Target, the cell fate regulator YmcA (YheA/YmcA/DUF963 family) from Alicyclobacillus: MDRNELWAEAEELADLLLKCPEIEAYLEAEASLREDAAAQAKMARLRELQEEIGTFQARQVPEAYYAHLIQEAESLLDELEKIPIVQAFLEAQQAVNDLLQEVTDRLAAAVRQRMHPHPPVQGTHTDHPPPSI

Starting binder, a 122-residue nanobody: QVQLQESGGGSVQPGGSLTLSCAASGYNFSKRGFGWFRQAPGKENEGVAAIRSINGGTTYADSVKGRFTISRDNAKDTVYLRMNSLKPEDTAIYYCASYLGFNDDDARALYWGQGTQVTVSS

Predicted structure:
């Protein structure tokens, strides 16, 4: 079996997936989020806080010393949650994850179905569709 | 001050199910993301599932997608991991962790539980 044919089919599937509304919505929301300077600044500050808090924890510094950093991070998450483009981006990201999971599940089920064919049918034969996952 | 306590581990046969619980205390549960991690003997720590504080979105490792479900109950300050169709490869110590993070890929776990053993064997 030529593995190059298999990879070519996978590339075609990827091309079809990119036409799905879920992928289009994600790309649009990602681009809009990337261009939102205020959201980007909050996300960058949150990453800095995570790093600083992690350093204090690794050095076993008492939490009271950096509690204000934790409170700032919580405030940034609350602010980000209220931004419509952030909401749209996270919802689109979840929809893409769900789509890709469904594709993976369907491919696995189809392979298993073909590896384990239906038992022989009775004398008055009616073919049934393959089971879903 | 902040404490995470896992429970629900045990031994099951392949194909079985378990539900792990993680009780959180000492902080603002609803403002935190949570995750489950696991460490099998002789292996590195592996992220299994995560749930964000923002919109409750979930993420799963490829090896558990479709079999495991993470959920949270903010009224009980508890995170769950429902594990179905368990395989011997799922044998590990499972740890609950909490985050202050926007995206699961960028998040750093801040607090860890002590772990609960899950064993899948005939």
């Amino acid at each position: 079996m030529d593995r190059n044919e298999l990879w070519a089919e996978a590339e075609e599937l990827a091309d079809l997936l990119l036409k799905c509304p879920e992928i289009e919505a994600y790309l649009e929301a990602e681009a809009s989020l990337r261009e939102d300077a205020a959201a980007q600044a909050k996300m960058a500050r949150l990453r800095e806080l995570q790093e600083e808090i992690g350093t204090f924890q690794a050095r076993q510094v008492p939490e009271a010393y950096y509690a204000h950093l934790i409170q700032e991070a919580e405030s940034l998450l609350d602010e980000l949650e209220k931004i419509p483009i952030v909401q749209a981006f996270l919802e689109a990201q979840q929809a893409v994850n769900d789509l890709l999971q469904e594709v993976t599940d369907r491919l696995a089920a189809a392979v298993r179905q073909r590896m384990h064919p239906h038992p022989p049918v009775q004398g008055t034969h009616t073919d049934h569709p393959p089971p879903s996952i | 001050q902040v404490q995470l306590q896992e429970s629900g581990g045990g031994s099951v046969q392949p194909g079985g199910s378990l539900t792990l619980s993680c009780a959180a205390s000492g902080y603002n549960f609803s403002k935190r993301g949570f995750g489950w991690f696991r460490q099998a003997p002789g292996k590195e720590n592996e992220g299994v599932a995560a749930i964000r504080s923002i919109n409750g979105g979930t993420t799963y490792a490829d090896s558990v997608k479709g079999r495991f479900t993470i959920s949270r109950d903010n009224a009980k300050d508890t995170v769950y991991l429902r594990m179905n169709s368990l395989k011997p490869e799922d044998t590990a110590i499972y740890y609950c962790a909490s985050y202050l993070g926007f995206n699961d890929d960028d998040a750093r776990a801040l607090y860890w539980g002590q772990g609960t053993q899950v064993t899948v064997s005939s």

The site lay on the target's helices and combined nonpolar residues, such as Met43, Ile70, Leu77 and Leu90, with glutamines and charged residues, including Arg47, Glu63, Glu74 and Asp78. Both chains were numbered sequentially, rather than by an antibody scheme. All structures and binding outcomes described here were computed, and none came from an experiment. Each mutant was built on and compared with the working design, the best one up to that point, which was initially the starting nanobody.

The first mutant carried Ile54Gly in CDR2, where the isoleucine had rested against the target's Leu77, Glu81 and Leu90. It ranked worse and was set aside. No reliable binding pose emerged. Glycine has no side chain to cover the leucines, and this design may have depended on that cover.

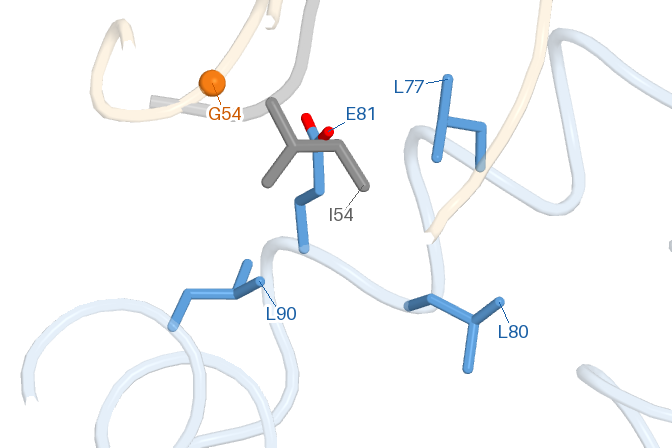
Ile54Gly beside target Leu77, Leu80, Glu81 and Leu90, with the old side chain in gray, the new residue in orange and target residues in blue. Here and below, any dashes link polar atoms that lie close in one sampled model; the description keeps to bonds found in a majority of the models.

Asn103Leu, Asp106Asn and Tyr111Thr were made together in CDR3. Asn103 had grazed the target's Gln93, Asp106 had been at the edge of Arg47 and Gln50, and Tyr111 had hydrogen-bonded to Glu63. The mutant came out behind in the prediction, and its placement was uncertain. Removing a negative charge near the arginine or shortening the reach toward Glu63 could each have contributed.

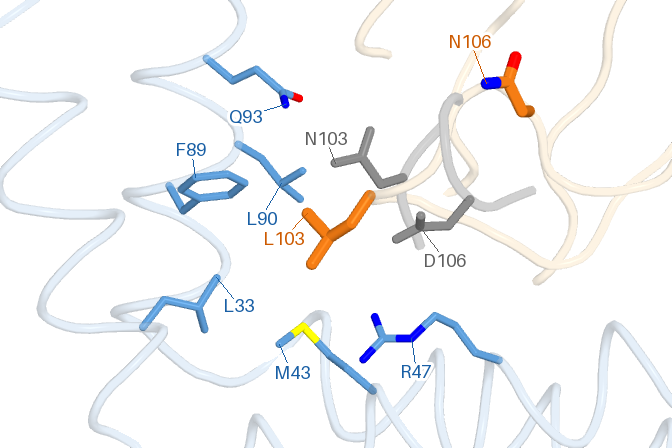
Asn103Leu and Asp106Asn with target Met43, Arg47, Phe89, Leu90 and Gln93.

Leu100Asn altered a CDR3 residue that had packed against the target's Ile70 and Ala73 and made a backbone hydrogen bond with Gln50. The calculation strongly disfavored it and gave no trustworthy pose. Asparagine is close to leucine in size, so the likely problem was a polar amide on a nonpolar patch.

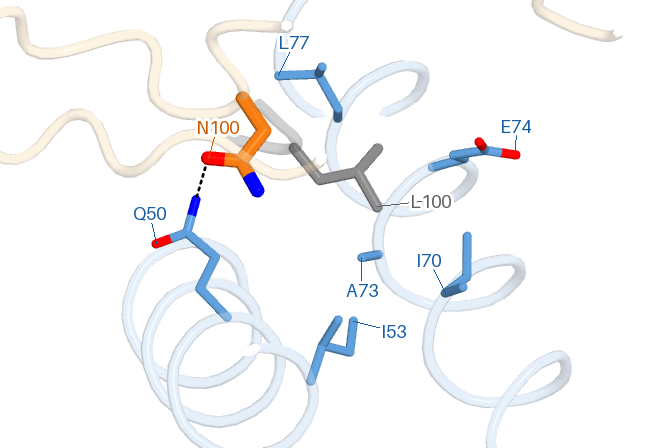
Leu100Asn with target Gln50, Ile70, Ala73, Glu74 and Leu77.

The next mutant combined Gly57Tyr in CDR2 with Phe102Ile and Asp105Arg in CDR3. Gly57 had only brushed the target's Gln94, Phe102 had lain against Met43, Val86, Phe89 and Leu90, and Asp105 had had no steady partner. It was expected to be a stronger binder and became the working design. In a shifted pose, Tyr57 packed on Gln94 and hydrogen-bonded to Asp98, Ile102 settled against Leu77, Leu80 and Leu90, and Arg105 still lacked a stable contact. The binder's Asn103 gained packing on Leu90, while its Lys31 and Leu100 lost packing on Glu74 and Ile70, respectively. The tyrosine's reach and the isoleucine's fit among leucines were both plausible benefits, but could not be separated.

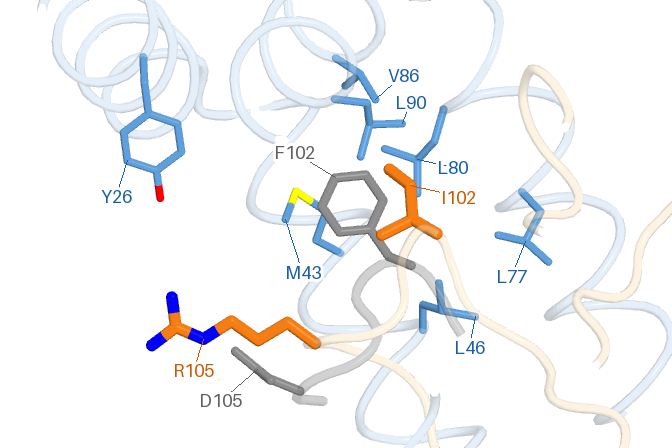
Phe102Ile and Asp105Arg with target Met43, Leu46, Leu77, Leu80, Val86 and Leu90.

Ala109Val enlarged a CDR3 residue that had made no lasting contact with the target. The ranking was essentially unchanged, and alanine was retained. The valine just reached the target's Gln57, and the binder's Asn103 lost its packing on Leu90. The added bulk apparently found little surface to cover.

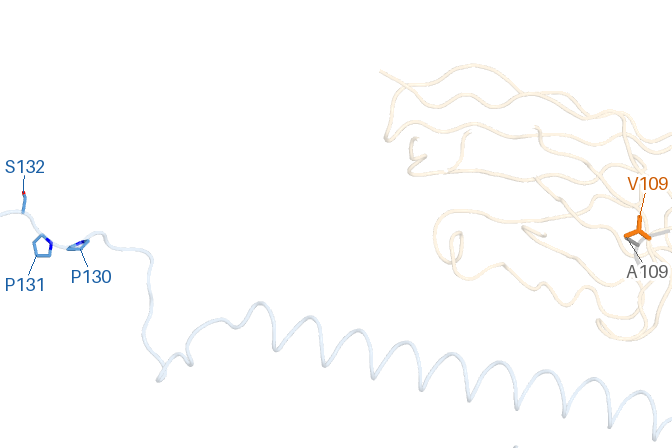
Ala109Val with target Pro130, Pro131 and Ser132.

Tyr27His in CDR1 was tested with Tyr57His and Leu100Gln. Tyr27 had skimmed the target's Glu74, Tyr57 had engaged Gln94 and Asp98, and Leu100 now lay on Leu77 while keeping its backbone bond with Gln50. This mutant ranked far worse and could not be placed with confidence. A polar amide at position 100 was again a likely liability, although either histidine might have added to the loss.

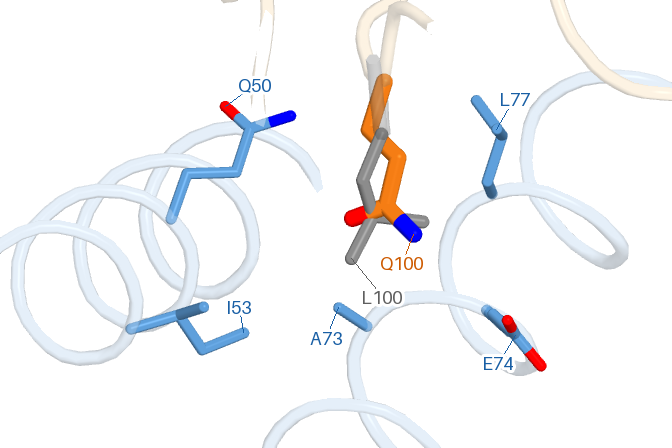
Leu100Gln with target Gln50, Ile53, Ala73, Glu74 and Leu77.

Asn28Gly removed a CDR1 side chain that, in the working design, only grazed the target's Glu74. The prediction was about level, and the edit was not adopted. The pose shifted, but glycine remained marginally in touch with Glu74, suggesting that the asparagine side chain contributed little.

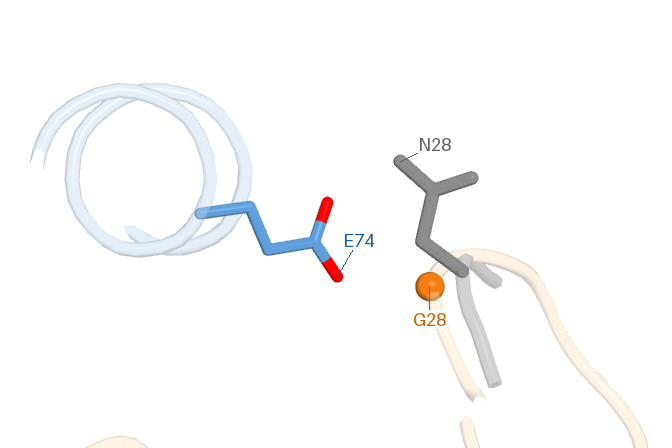
Asn28Gly beside target Glu74.

Gly101Asn, Ala107Gly and Tyr111Lys changed CDR3 residues with only light contacts: Gly101 with the target's Leu46, Gln50 and Leu77, Ala107 with Gln50, and Tyr111 with Gln57, Glu63 and Ile70. The mutant was expected to be a much weaker binder. No dependable pose was found, and the earlier contacts did not explain so large a drop. Crowding at position 101 or a more flexible loop were possible causes.

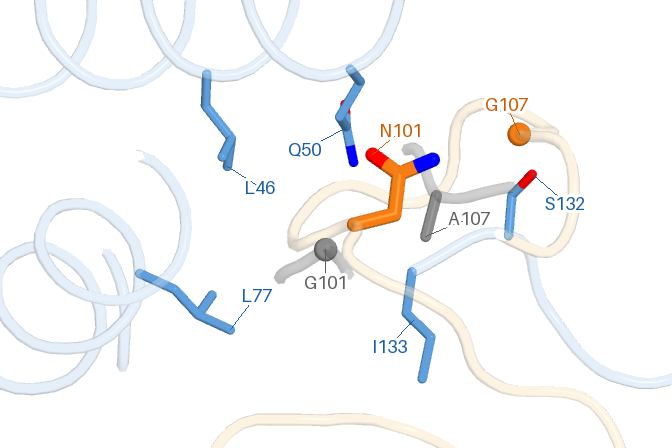
Gly101Asn and Ala107Gly with target Leu46, Gln50 and Leu77.

Arg32Trp in CDR1 was paired with Gly101Ala. Arg32 had formed a salt bridge with the target's Glu74, and Gly101 had sat loosely by Leu46, Gln50 and Leu77. The pair came out ahead in the prediction and was carried forward. Trp32 hydrogen-bonded to Glu74 and also packed on Ile70, while Ala101 touched its neighbors as lightly as glycine had. The binder gained packing of Leu100 on Glu74 and Ile102 on Met43, and a backbone bond from Arg108 to Gln50, but lost Asn103 packing on Leu90. An indole can donate a hydrogen bond while covering nonpolar surface, and alanine may have stiffened the loop, but neither edit was tested alone.

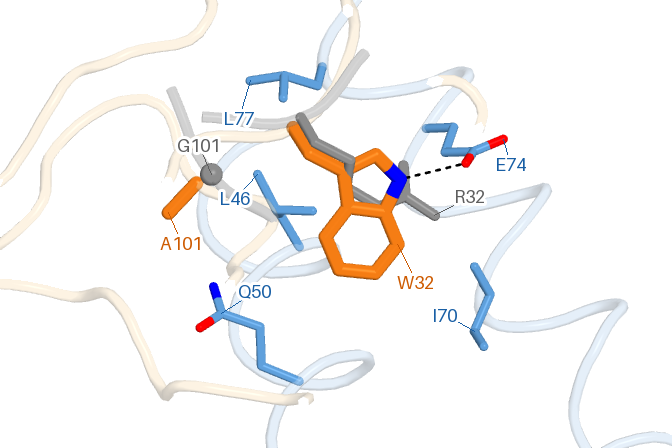
Arg32Trp and Gly101Ala with target Leu46, Gln50, Ile70, Glu74 and Leu77.

Tyr57His and Leu100Phe replaced residues that now packed on the target's Gln94 and Asn97, and on Ala73 and Glu74, respectively. The calculation strongly disfavored the mutant. His57 nevertheless hydrogen-bonded to Gln93, Gln94 and Asn97, and Phe100 extended its packing to Leu46, Gln50 and Leu77. The pose shifted, and although the binder's Lys31 regained packing on Glu74, its Arg108 lost hold of Gln50 and its Leu110 left Ile53. The larger ring may have made its contacts at the expense of the rest of CDR3.

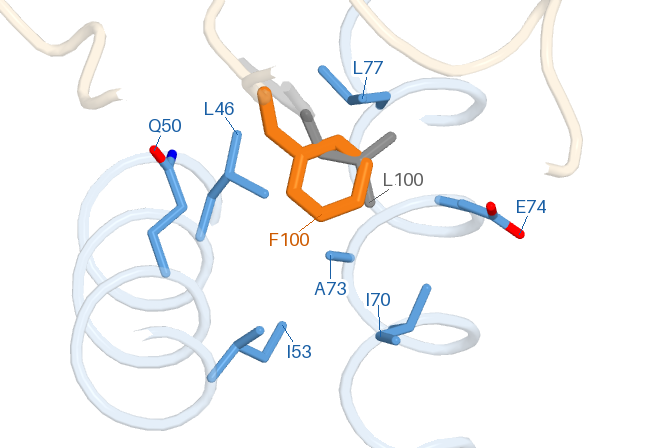
Leu100Phe with target Leu46, Gln50, Ile53, Ala73, Glu74 and Leu77.

Another mutant brought together Asn55Gln in CDR2, the reversion Ala101Gly and Leu110Thr in CDR3. Asn55 had brushed the target's Gln94, Ala101 had made only its light contacts, and Leu110 had packed on Ile53 with a backbone bond to Gln57. It fell far behind in the prediction. Gln55 grazed Glu91, Gly101 kept the same faint contacts, and Thr110 scarcely reached Ile53 or Gln57. The binder also lost the contacts of Trp32 with Ile70 and Tyr111 with Glu63, and Arg108 packing on Gln50. The shorter, more polar threonine may have loosened this end of the interface, perhaps aided by the flexible glycine.

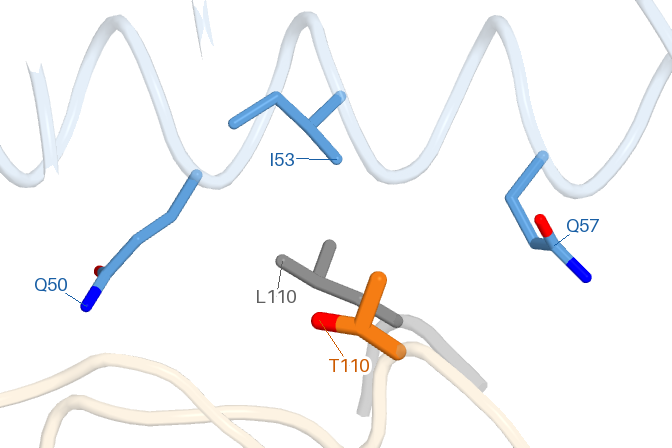
Leu110Thr with target Gln50, Ile53 and Gln57.

Trp32Tyr, Ala101Leu and Tyr111His came next. Trp32 and Tyr111 had both packed on the target's Ile70, hydrogen-bonding to Glu74 and Glu63, respectively, and Ala101 had lightly touched Leu46, Gln50 and Leu77. A much weaker binder was predicted. Tyr32 bonded to and packed on Glu74, Leu101 pressed against Leu46 and Gln50, and His111 only grazed Gln57 and Glu63. Neither new ring packed on Ile70, a plausible cost, though the leucine may also have been too bulky.

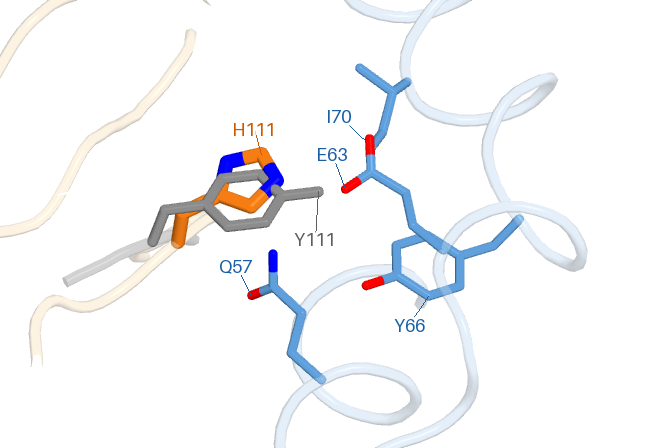
Tyr111His with target Gln57, Glu63, Tyr66 and Ile70.

Ile54Gly was then made in the current working design, where the isoleucine lay against the target's Glu81 and Leu90. It ranked about the same and was not kept. Gly54 barely met Glu81, but the binder's Ser53 hydrogen-bonded to that glutamate, its Ile102 packed on it, and its Leu100 reached Leu77. These neighbors may have compensated, which would explain why an edit that had hurt the starting design was tolerated here.

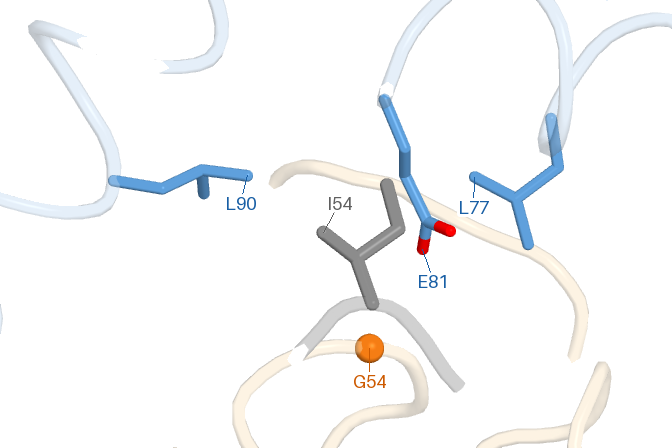
Ile54Gly with target Leu77, Glu81 and Leu90.

Asn28Thr revisited the CDR1 residue at the fringe of the target's Glu74. The calculation showed no clear preference, so asparagine stayed. Threonine made the same slight contact. Together with the glycine result, this suggested a tolerant position.

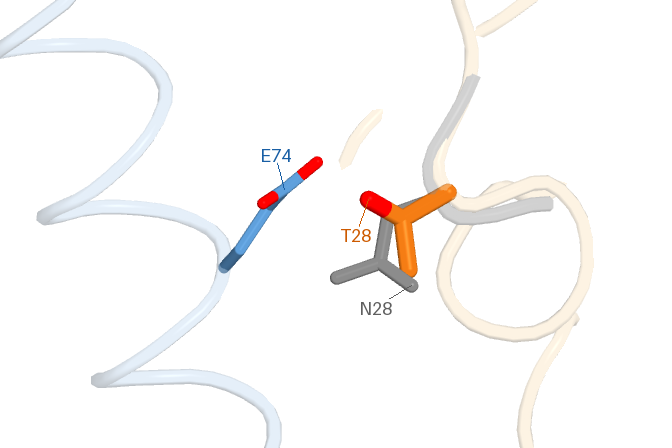
Asn28Thr beside target Glu74.

Lys31Tyr in CDR1 was combined with the reversion Trp32Arg and with Ala107Ser. Lys31 had formed a salt bridge with the target's Asp78, Trp32 had engaged Ile70 and Glu74, and Ala107 had skimmed Gln50. The mutant ranked far worse, with no well-defined pose. Giving up both the lysine's charge pairing and the tryptophan's packing probably weakened the hold of CDR1, although the serine could not be excluded.

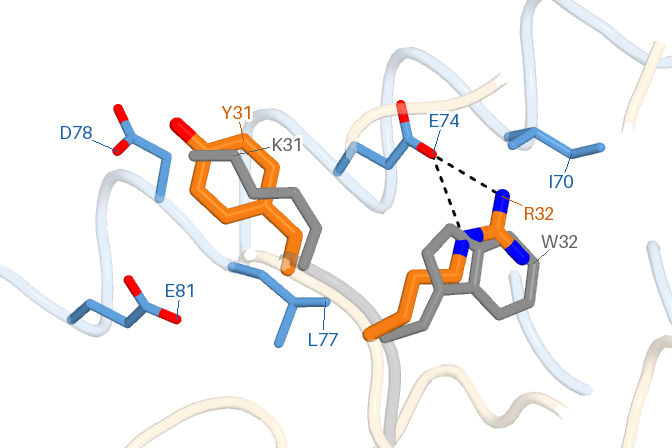
Lys31Tyr and Trp32Arg with target Ile70, Glu74, Leu77, Asp78 and Glu81.

Tyr57His and Leu100Asn were joined by Arg108Asn in CDR3. Tyr57 had rested on the target's Gln94 and Asn97, Leu100 on Ala73 and Glu74, and Arg108 on Gln50 and Gly54, with the latter two binder residues also making backbone bonds to Gln50. The mutant was heavily disfavored by the calculation, and its pose was unresolved. Leu100Asn alone had been very costly in the starting design, so little could be inferred about the other edits.

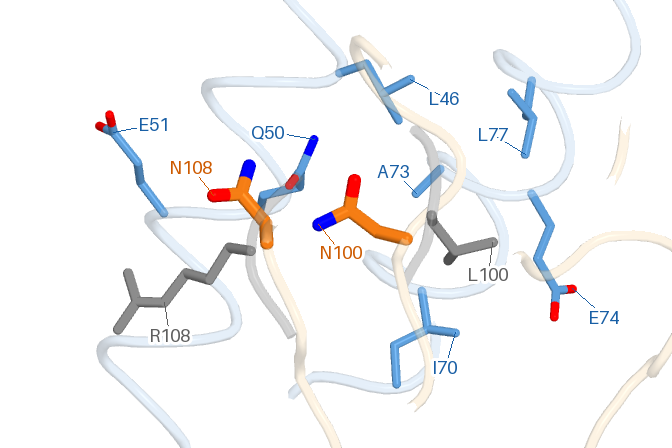
Leu100Asn and Arg108Asn, superposed on the earlier design's pose, with target Leu46, Gln50, Glu51, Ala73, Glu74 and Leu77.

Arg52Val in CDR2 accompanied Tyr57His and Leu100Val. Arg52 had packed on the target's Leu90 and hydrogen-bonded to Gln93, while Tyr57 and Leu100 had the partners just described. This combination came out far behind in the prediction. Val52 had no steady contact, and His57 lay on Gln93, Gln94 and Asn97, bonding to Gln94. Val100 kept Ala73 and the Gln50 backbone bond but lost Glu74, and the binder's Arg108 stopped packing on Gln50. Both valines were probably too short. Tyr57His had always accompanied an edit at position 100, so its own effect remained unknown.

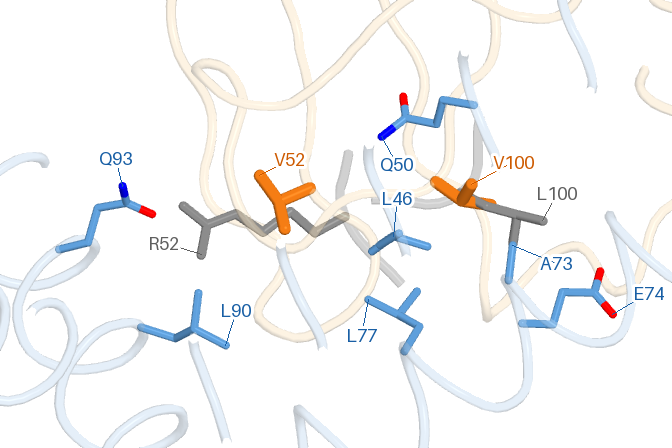
Leu100Val and Arg52Val with target Gln50, Ala73, Glu74, Leu77, Leu90 and Gln93.

Asp106Glu lengthened an acidic CDR3 residue that had only grazed the target's Arg47 and Gln50. The mutant was favored by the calculation and became the working design. Glu106 formed a salt bridge with Arg47 and a backbone hydrogen bond with Gln50. The binder's Lys31 gained packing on Glu74, and its Ile102 and Asn103 on Leu90, while the hydrogen bonds from Arg52 to Gln93 and from Leu100 to Gln50 were lost. The extra methylene probably brought the carboxylate within reach of the arginine.

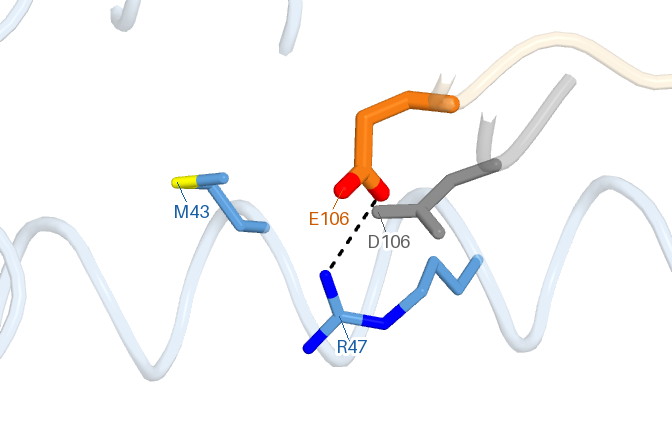
Asp106Glu with target Met43 and Arg47.

That mutant was the best design overall, carrying Arg32Trp, Gly57Tyr, Gly101Ala, Phe102Ile, Asp105Arg and Asp106Glu. It was expected to be a much stronger binder than the starting nanobody, although its modelled interface was only moderately certain.

Final sequence: QVQLQESGGGSVQPGGSLTLSCAASGYNFSKWGFGWFRQAPGKENEGVAAIRSINGYTTYADSVKGRFTISRDNAKDTVYLRMNSLKPEDTAIYYCASYLAINDREARALYWGQGTQVTVSS

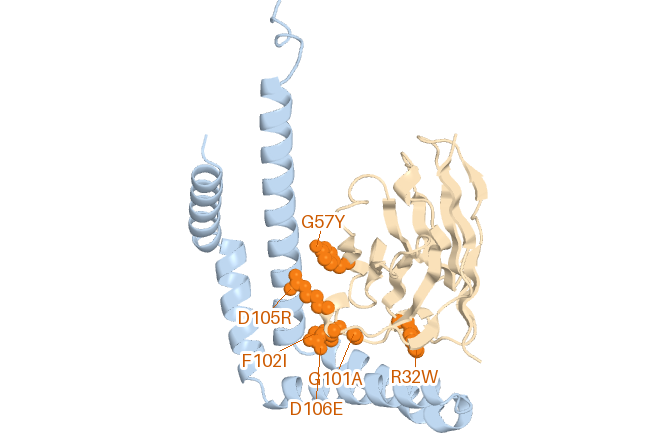
The whole final complex, with the target in pale blue, the binder in pale orange and side chains that differ from the start as orange spheres.

The predictions favored a binder with aliphatic side chains in CDR3: Leu100 against the target's Ala73 and Glu74, Ile102 among Met43, Leu77, Leu80 and Leu90, and Leu110 on Ile53. Around these, they favored aromatics able to both pack and hydrogen-bond, with binder Trp32 meeting target Ile70 and Glu74, Tyr57 meeting Gln94 and Asp98, and Tyr111 meeting Ile70 and Glu63. Long charged side chains suited the target's opposite charges, with binder Glu106 at Arg47 and Lys31 at Asp78. Single edits supported Leu100 and Glu106 directly, whereas the other preferences rested on combined edits and modelled contacts.

The calculations argued most clearly against a polar residue at binder position 100, and mutants with a smaller or larger nonpolar residue there also ranked much worse. Combinations that shortened Arg52, Arg108 or Leu110, replaced Tyr111, or put anything larger than alanine at position 101 were likewise disfavored. Positions 28 and 109 tolerated the edits tried, while the predicted need for Ile54 depended on the rest of the design.